# Substitutions in a nanobody designed against a Tetrasphaera S33 peptidase-like protein

The target was a Tetrasphaera protein containing a peptidase S33 tripeptidyl aminopeptidase-like C-terminal domain, and the sequence used may represent only one domain. The site spanned a largely hydrophobic helical surface, a neighbouring strand and nearby loops. All structures and effects described here were predicted, and none came from binding measurements.

Target sequence: MSIGAASRLATQPSAVVDISGGNDTTPADAAELTSPLLLIGSANDSSTPMTRLREIEKAATNASSVTVREVPGDAHASAIFDGPSGESVLNDIVSFLDEHAAAN

Starting nanobody (VHH), numbered sequentially along the chain: EVQLVESGGGLVQAGGSLRLSCAASGFTSDLYITYWYRQAPGKEREWVAAILTGGTTYYADSVKGRFTISRDNSKNTVYLQMNSLKPEDTAVYYCNVLDFEGGSLIGQYWGQGTQVTVSS

In the starting model, the binder's CDR1 and CDR2 covered target Phe81 and Leu90, with binder Thr56 hydrogen-bonded to target Asp82. CDR3 paired with the target strand through backbone hydrogen bonds to Val17 and Ile19. Each candidate was made from the current lead, initially the starting nanobody, and compared with it. All substitutions were in the binder.

## Candidate 1

Y35V, T56W, G103N and I106R together ranked worse and were dropped. Binder Val35 still touched target Val94 but lacked the hydroxyl that had bonded to the backbone of target Leu90, and Arg106 lost the isoleucine's contact with target Met1. Trp56 and Asn103 kept the existing hydrogen bonds and added contact with target Asp82 and Ile19, respectively. The losses may have outweighed these gains, although no substitution was isolated.

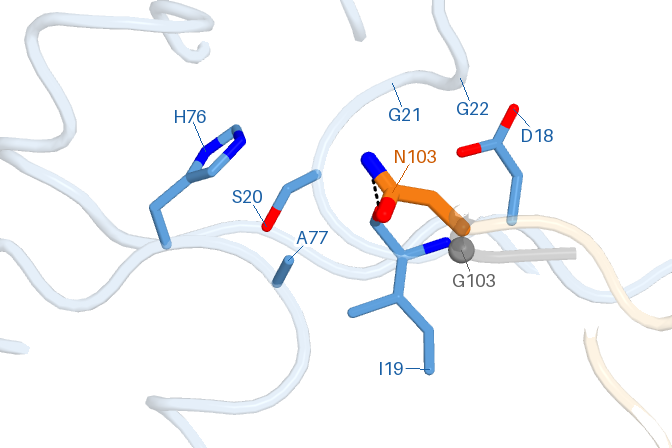
G103N near target Ile19, Ser20 and Gly21, with the old residue in gray, the new one in orange and target residues in blue. Dashes in these pictures mark polar contacts in a single prediction; the discussion ignores those that don't recur across predictions.

## Candidate 2

S104I left the ranking essentially unchanged. The binder's serine had touched target Ser2, and the larger isoleucine also reached target Met1 and Asp18. This extra contact brought no evident benefit, so Ser104 stayed.

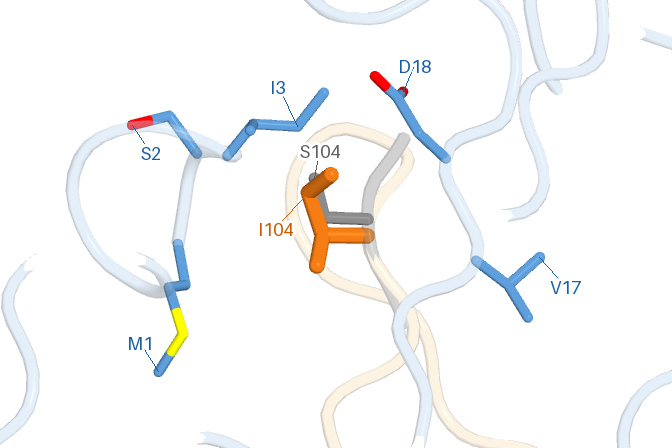
S104I beside target Met1, Ser2 and Asp18.

## Candidate 3

The combination of L31I, Y35N, G103I and S104Y was predicted to bind worse and was discarded. Binder Ile31 lost the leucine's contacts with target Ser78 and Phe81, while the short Asn35 only grazed target Leu90. Ile103 lay against target Gly21 and Ala77 without the backbone bond to Ile19. A new hydrogen bond from binder Tyr104 to target Asp24 apparently could not compensate.

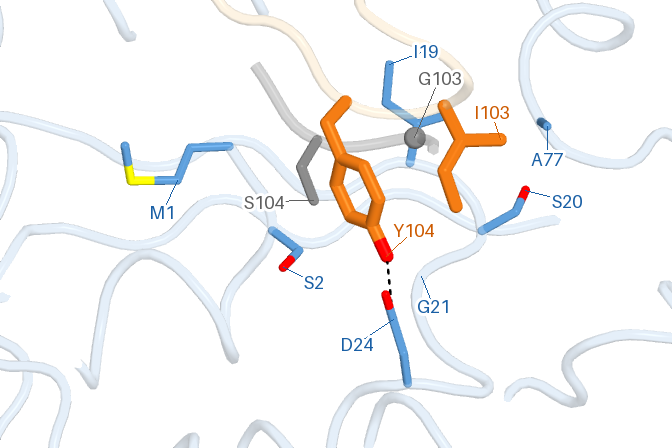
S104Y and G103I among target Ser2, Ile19, Gly21, Asp24 and Ala77.

## Candidate 4

With L52N, Y59T, L98M and F100P, the candidate ranked worse and was set aside. No reliable binding arrangement emerged, so its contacts could not be interpreted. Previously, binder Leu52 had covered target Phe81 and Leu90, Leu98 had met target Leu97, and Phe100 had rested on target Val17 and Ile19. Disturbing these hydrophobic contacts together was a plausible cause.

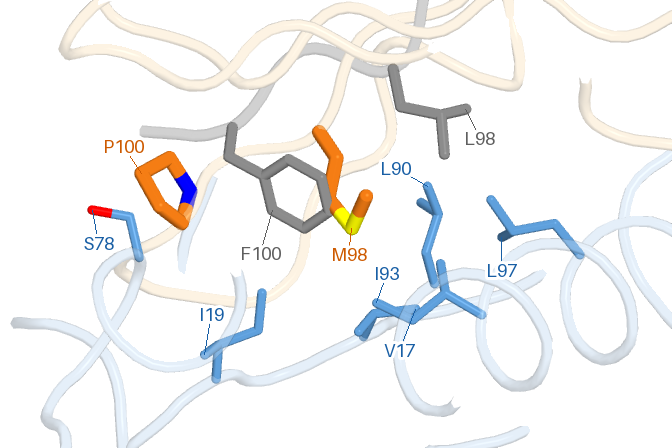
L98M and F100P with target Val17, Ile19, Ile93 and Leu97.

## Candidate 5

F100M alone decreased predicted affinity sharply, and the complex could no longer be modelled with confidence. Methionine is also hydrophobic, but its flexible chain probably could not replace a broad, rigid ring against target Val17 and Ile19. The binder kept Phe100.

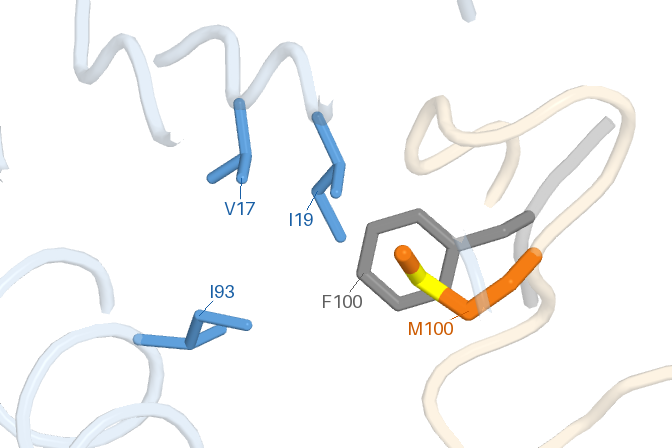
F100M near target Val17, Ile19 and Ile93.

## Candidate 6

Y58F was predicted to be helpful, and this candidate became the current lead. The binder's ring remained against target Gly86, Glu87 and Leu90, while the hydroxyl and its bond to the backbone of target Phe81 disappeared. That bond was evidently dispensable here, perhaps because it did not repay the cost of removing water from the hydroxyl.

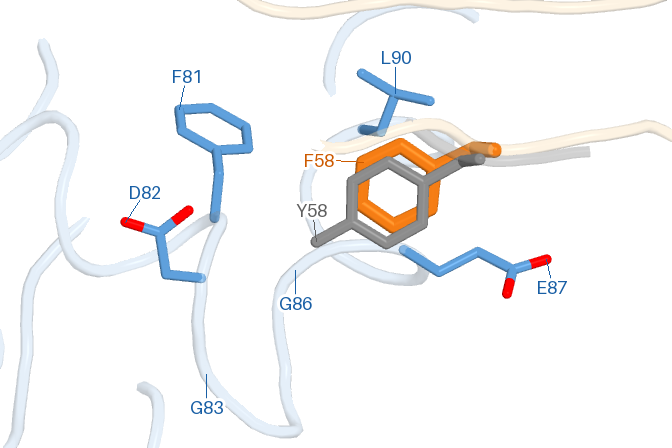
Y58F beside target Phe81, Gly86, Glu87 and Leu90.

## Candidate 7

S104I, now on the Phe58 background, again ranked about level with the current lead and was not kept. Isoleucine added target Asp18 to the serine's contacts with Met1 and Ser2, but binder Leu105 lost a backbone bond to target Met1.

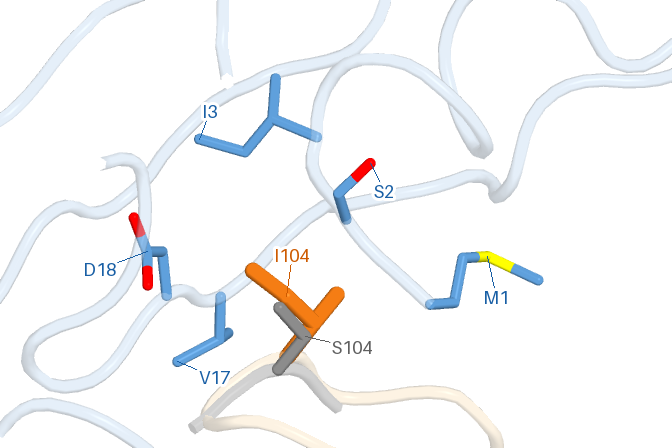
S104I with target Met1, Ser2, Val17 and Asp18.

## Candidate 8

Combining L31M, L98S, F100Y and G103A gave a far worse ranking, with no dependable model of the complex. The original residues had contacted target Ser78, Leu97, Val17 and Ile19. Added polarity at binder positions 98 and 100 may have suited their hydrophobic partners poorly, but individual effects could not be separated. The current lead stood.

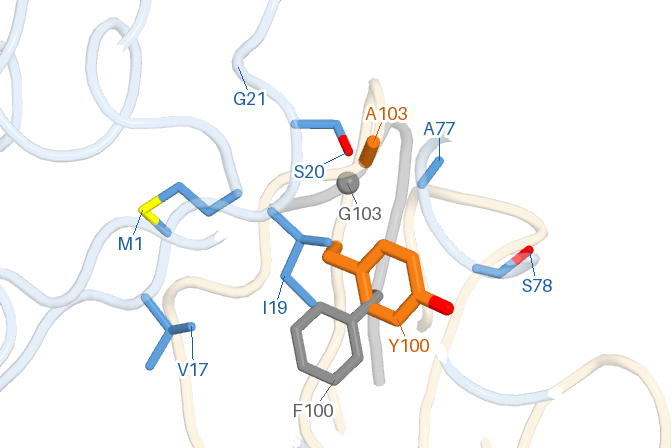
G103A and F100Y near target Val17, Ile19, Gly21 and Ala77.

## Candidate 9

Predicted affinity increased with Y32R, L52T, F58Y and G103Y, and all were carried forward. Binder Thr52 retained contact with target Phe81 and added a hydrogen bond to Asp82, which leucine could not form. The restored Tyr58 bonded to the target backbone at Phe81 and Gly83. Binder position 32 made no stable contact before or after.

Binder Tyr103 preserved the glycine's backbone bond to target Ile19, spread across target Ser20, Gly21, His76 and Ala77, and hydrogen-bonded to His76. Meanwhile, binder Phe100 exchanged target Val17 for Phe81, and Leu98 left target Leu97. The gain could not be assigned to any one substitution.

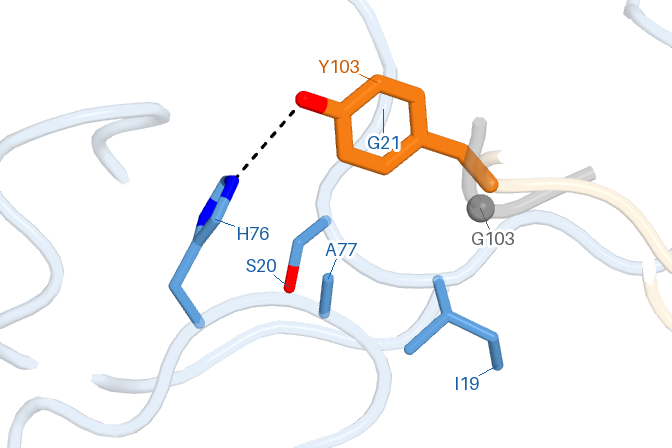
G103Y among target Ile19, Ser20, Gly21, His76 and Ala77.

## Candidate 10

Y58I was predicted to be harmful and was rejected. The binder shifted, and isoleucine met target Glu87, Leu90 and Asn91 without the tyrosine's backbone bonds or its contact with target Gly86. Binder Tyr35 and Thr52 lost their hydrogen bonds, and Arg45 lost a salt bridge to target Asp98. Since phenylalanine had been favored earlier, the missing flat ring was a likelier cause than the missing hydroxyl.

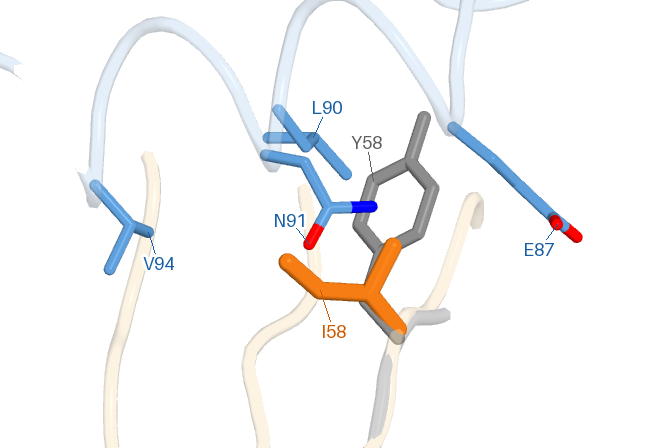
Y58I near target Glu87, Leu90 and Asn91, with the old binder superimposed on the new pose.

## Candidate 11

T56R ranked worse, so the binder kept Thr56. Threonine had hydrogen-bonded to the target Asp82 side chain, whereas arginine bonded to its backbone and formed no salt bridge despite the opposite charge. Binder Tyr103 also lost contact with target Ser20. A short hydroxyl-bearing residue seemed better placed to meet this carboxylate.

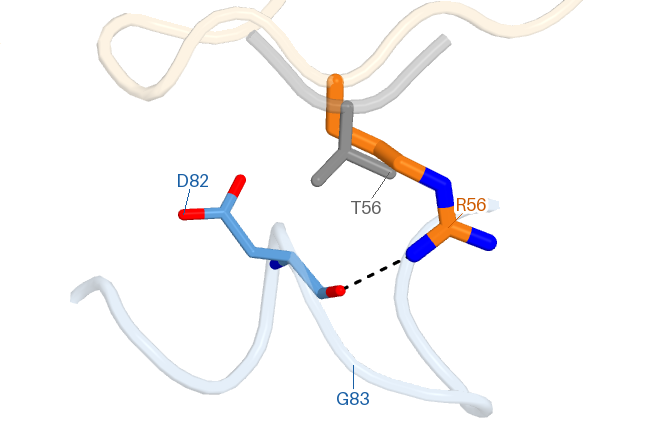
T56R beside target Asp82 and Gly83.

## Candidate 12

Y103K was predicted to bind better and became the current lead. Lysine kept the backbone bond to target Ile19 and the contacts with His76 and Ala77, but gave up the hydrogen bond to His76 and the ring's packing along target residues 19 to 21. Elsewhere, binder Trp47 gained contact with target Asn91. The contacts did not readily explain the improvement, although a slimmer chain may have fitted more easily between the target loops.

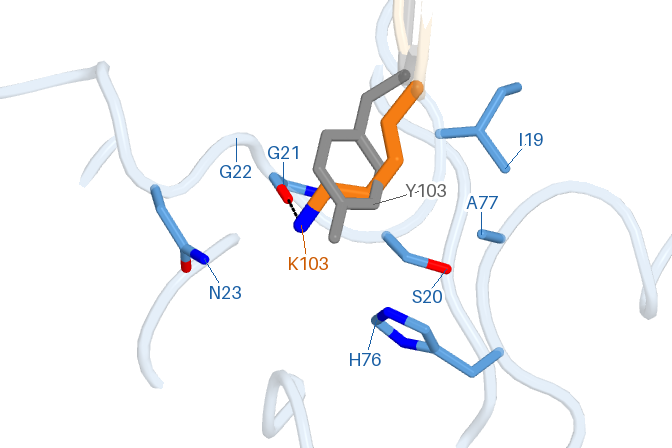
Y103K with target Ile19, Gly21, His76 and Ala77.

## Candidate 13

L31G, G54Y, T56N and Y58D together ranked far worse and were not adopted. The binder's placement was too uncertain to assign contacts. The set removed the leucine that touched target Ser78, added bulk near target Asp82 and replaced the threonine bonded to it. It also exchanged the ring at binder position 58 for a negative charge, potentially unfavorable near target Glu87.

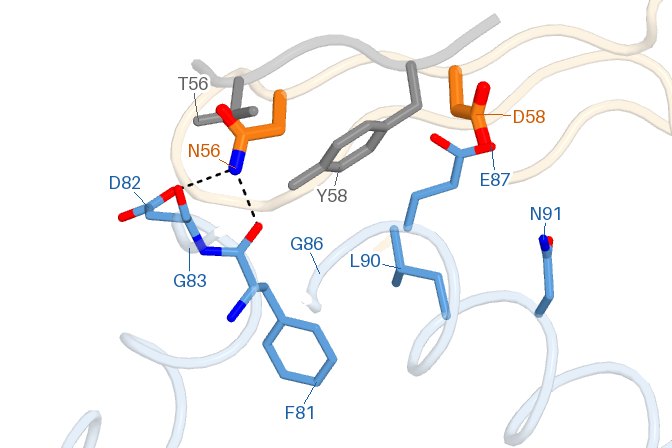
Y58D and T56N near target Phe81, Asp82, Glu87 and Leu90.

## Candidate 14

L98M decreased predicted affinity, and the current lead was retained. Binder Leu98 by then rested on target Ile93, as did the methionine. However, binder Tyr35 lost its hydrogen bond and packing with target Leu90, and Tyr37 lost contact with target Val94. The longer, unbranched chain may have unsettled these neighbours.

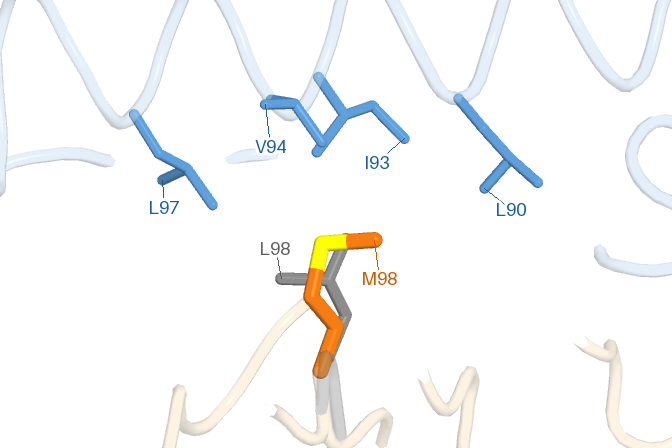
L98M facing target Leu90, Ile93, Val94 and Leu97.

## Candidate 15

L98I was predicted to be harmless, though no improvement, and the binder kept Leu98. Isoleucine maintained the contact with target Ile93 without changes elsewhere, suggesting that either compact, branched side chain suited this spot.

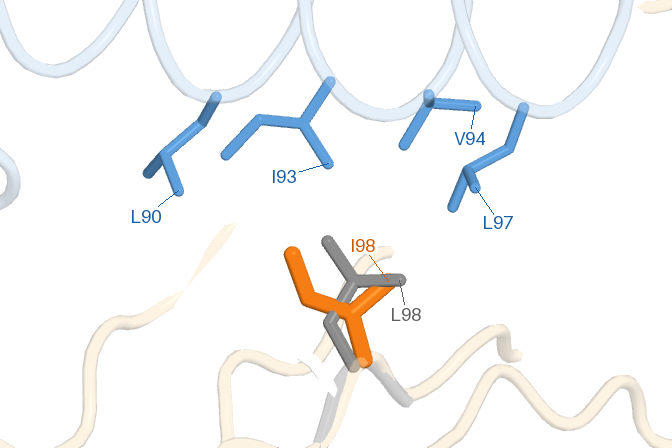
L98I with target Ile93, Val94 and Leu97.

## Candidate 16

L98P was predicted to bind far worse and was discarded. Proline made no lasting target contact, while binder Trp47 parted from target Asn91 and Leu105 lost its backbone bond to target Met1. Binder Ile106 newly touched target Pro13. Besides vacating target Ile93, the rigid proline, which lacks an amide hydrogen, may have distorted the base of CDR3.

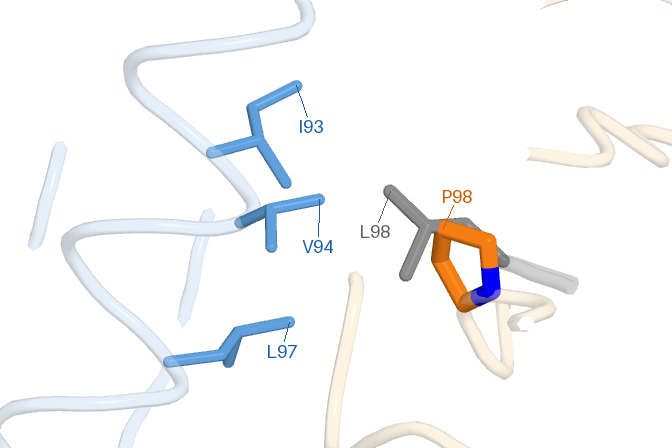
L98P near target Ile93, Val94 and Leu97.

## Candidate 17

The candidate carrying T52L, Y58H, S104T and Q108E ranked far worse and yielded no trustworthy binding geometry. Binder Leu52 could not reproduce the threonine's bond to target Asp82, His58 offered a smaller, more polar ring, and Glu108 put a charge where glutamine had touched target Leu97. Any of these, or the change beside target Met1 and Ser2, could have contributed. None was kept.

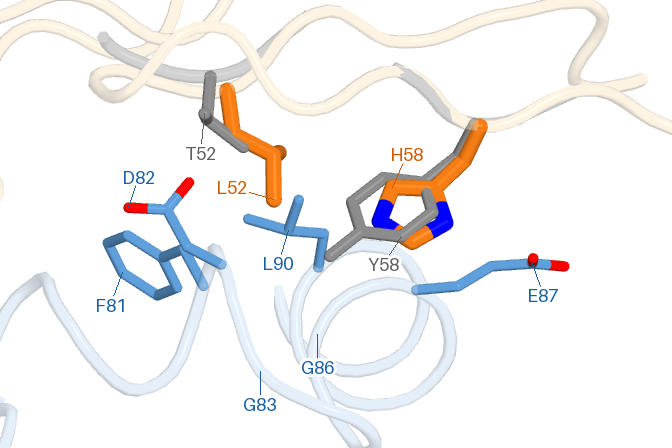
Y58H and T52L near target Phe81, Asp82, Glu87 and Leu90, with the variant superimposed on the earlier design's pose.

## Best design and the target's preferences

Candidate 12 was the best overall. It differed from the start by Y32R, L52T and G103K, ranked far better than that design and had a confidently predicted interface.

Final sequence: EVQLVESGGGLVQAGGSLRLSCAASGFTSDLRITYWYRQAPGKEREWVAAITTGGTTYYADSVKGRFTISRDNSKNTVYLQMNSLKPEDTAVYYCNVLDFEGKSLIGQYWGQGTQVTVSS

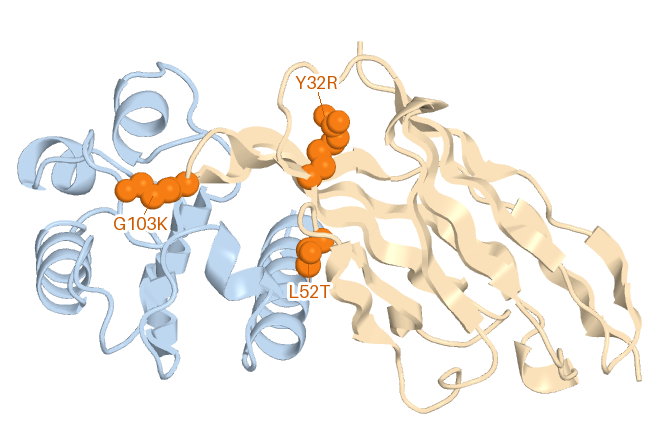
The final complex, with the target in pale blue, the binder in pale orange and side chains that differ from the start as orange spheres.

The predictions favored hydrophobic coverage of the target's helical surface. This called for an aromatic ring at binder position 58 over target Gly86, Glu87 and Leu90, phenylalanine at 100 against target Ile19 and Phe81, and leucine or isoleucine at 98 against target Ile93. Binder Ile33 and Tyr35 also covered target Leu90, although neither was tested alone.

Around this core, the best model placed the short hydroxyl side chains of binder Thr52 and Thr56 at target Asp82, and paired binder Arg45 with target Asp98. The backbone of binder residues 103 and 105 bonded to the target strand at Ile19 and Val17, with lysine preferred over tyrosine at 103.

The predictions argued against methionine at binder position 98 or 100, proline at 98, isoleucine at 58 and arginine at 56. Extra hydrophobic bulk at 104 offered no advantage, and the gains from Y58F and Y103K suggested that fit mattered more than simply adding hydrogen bonds.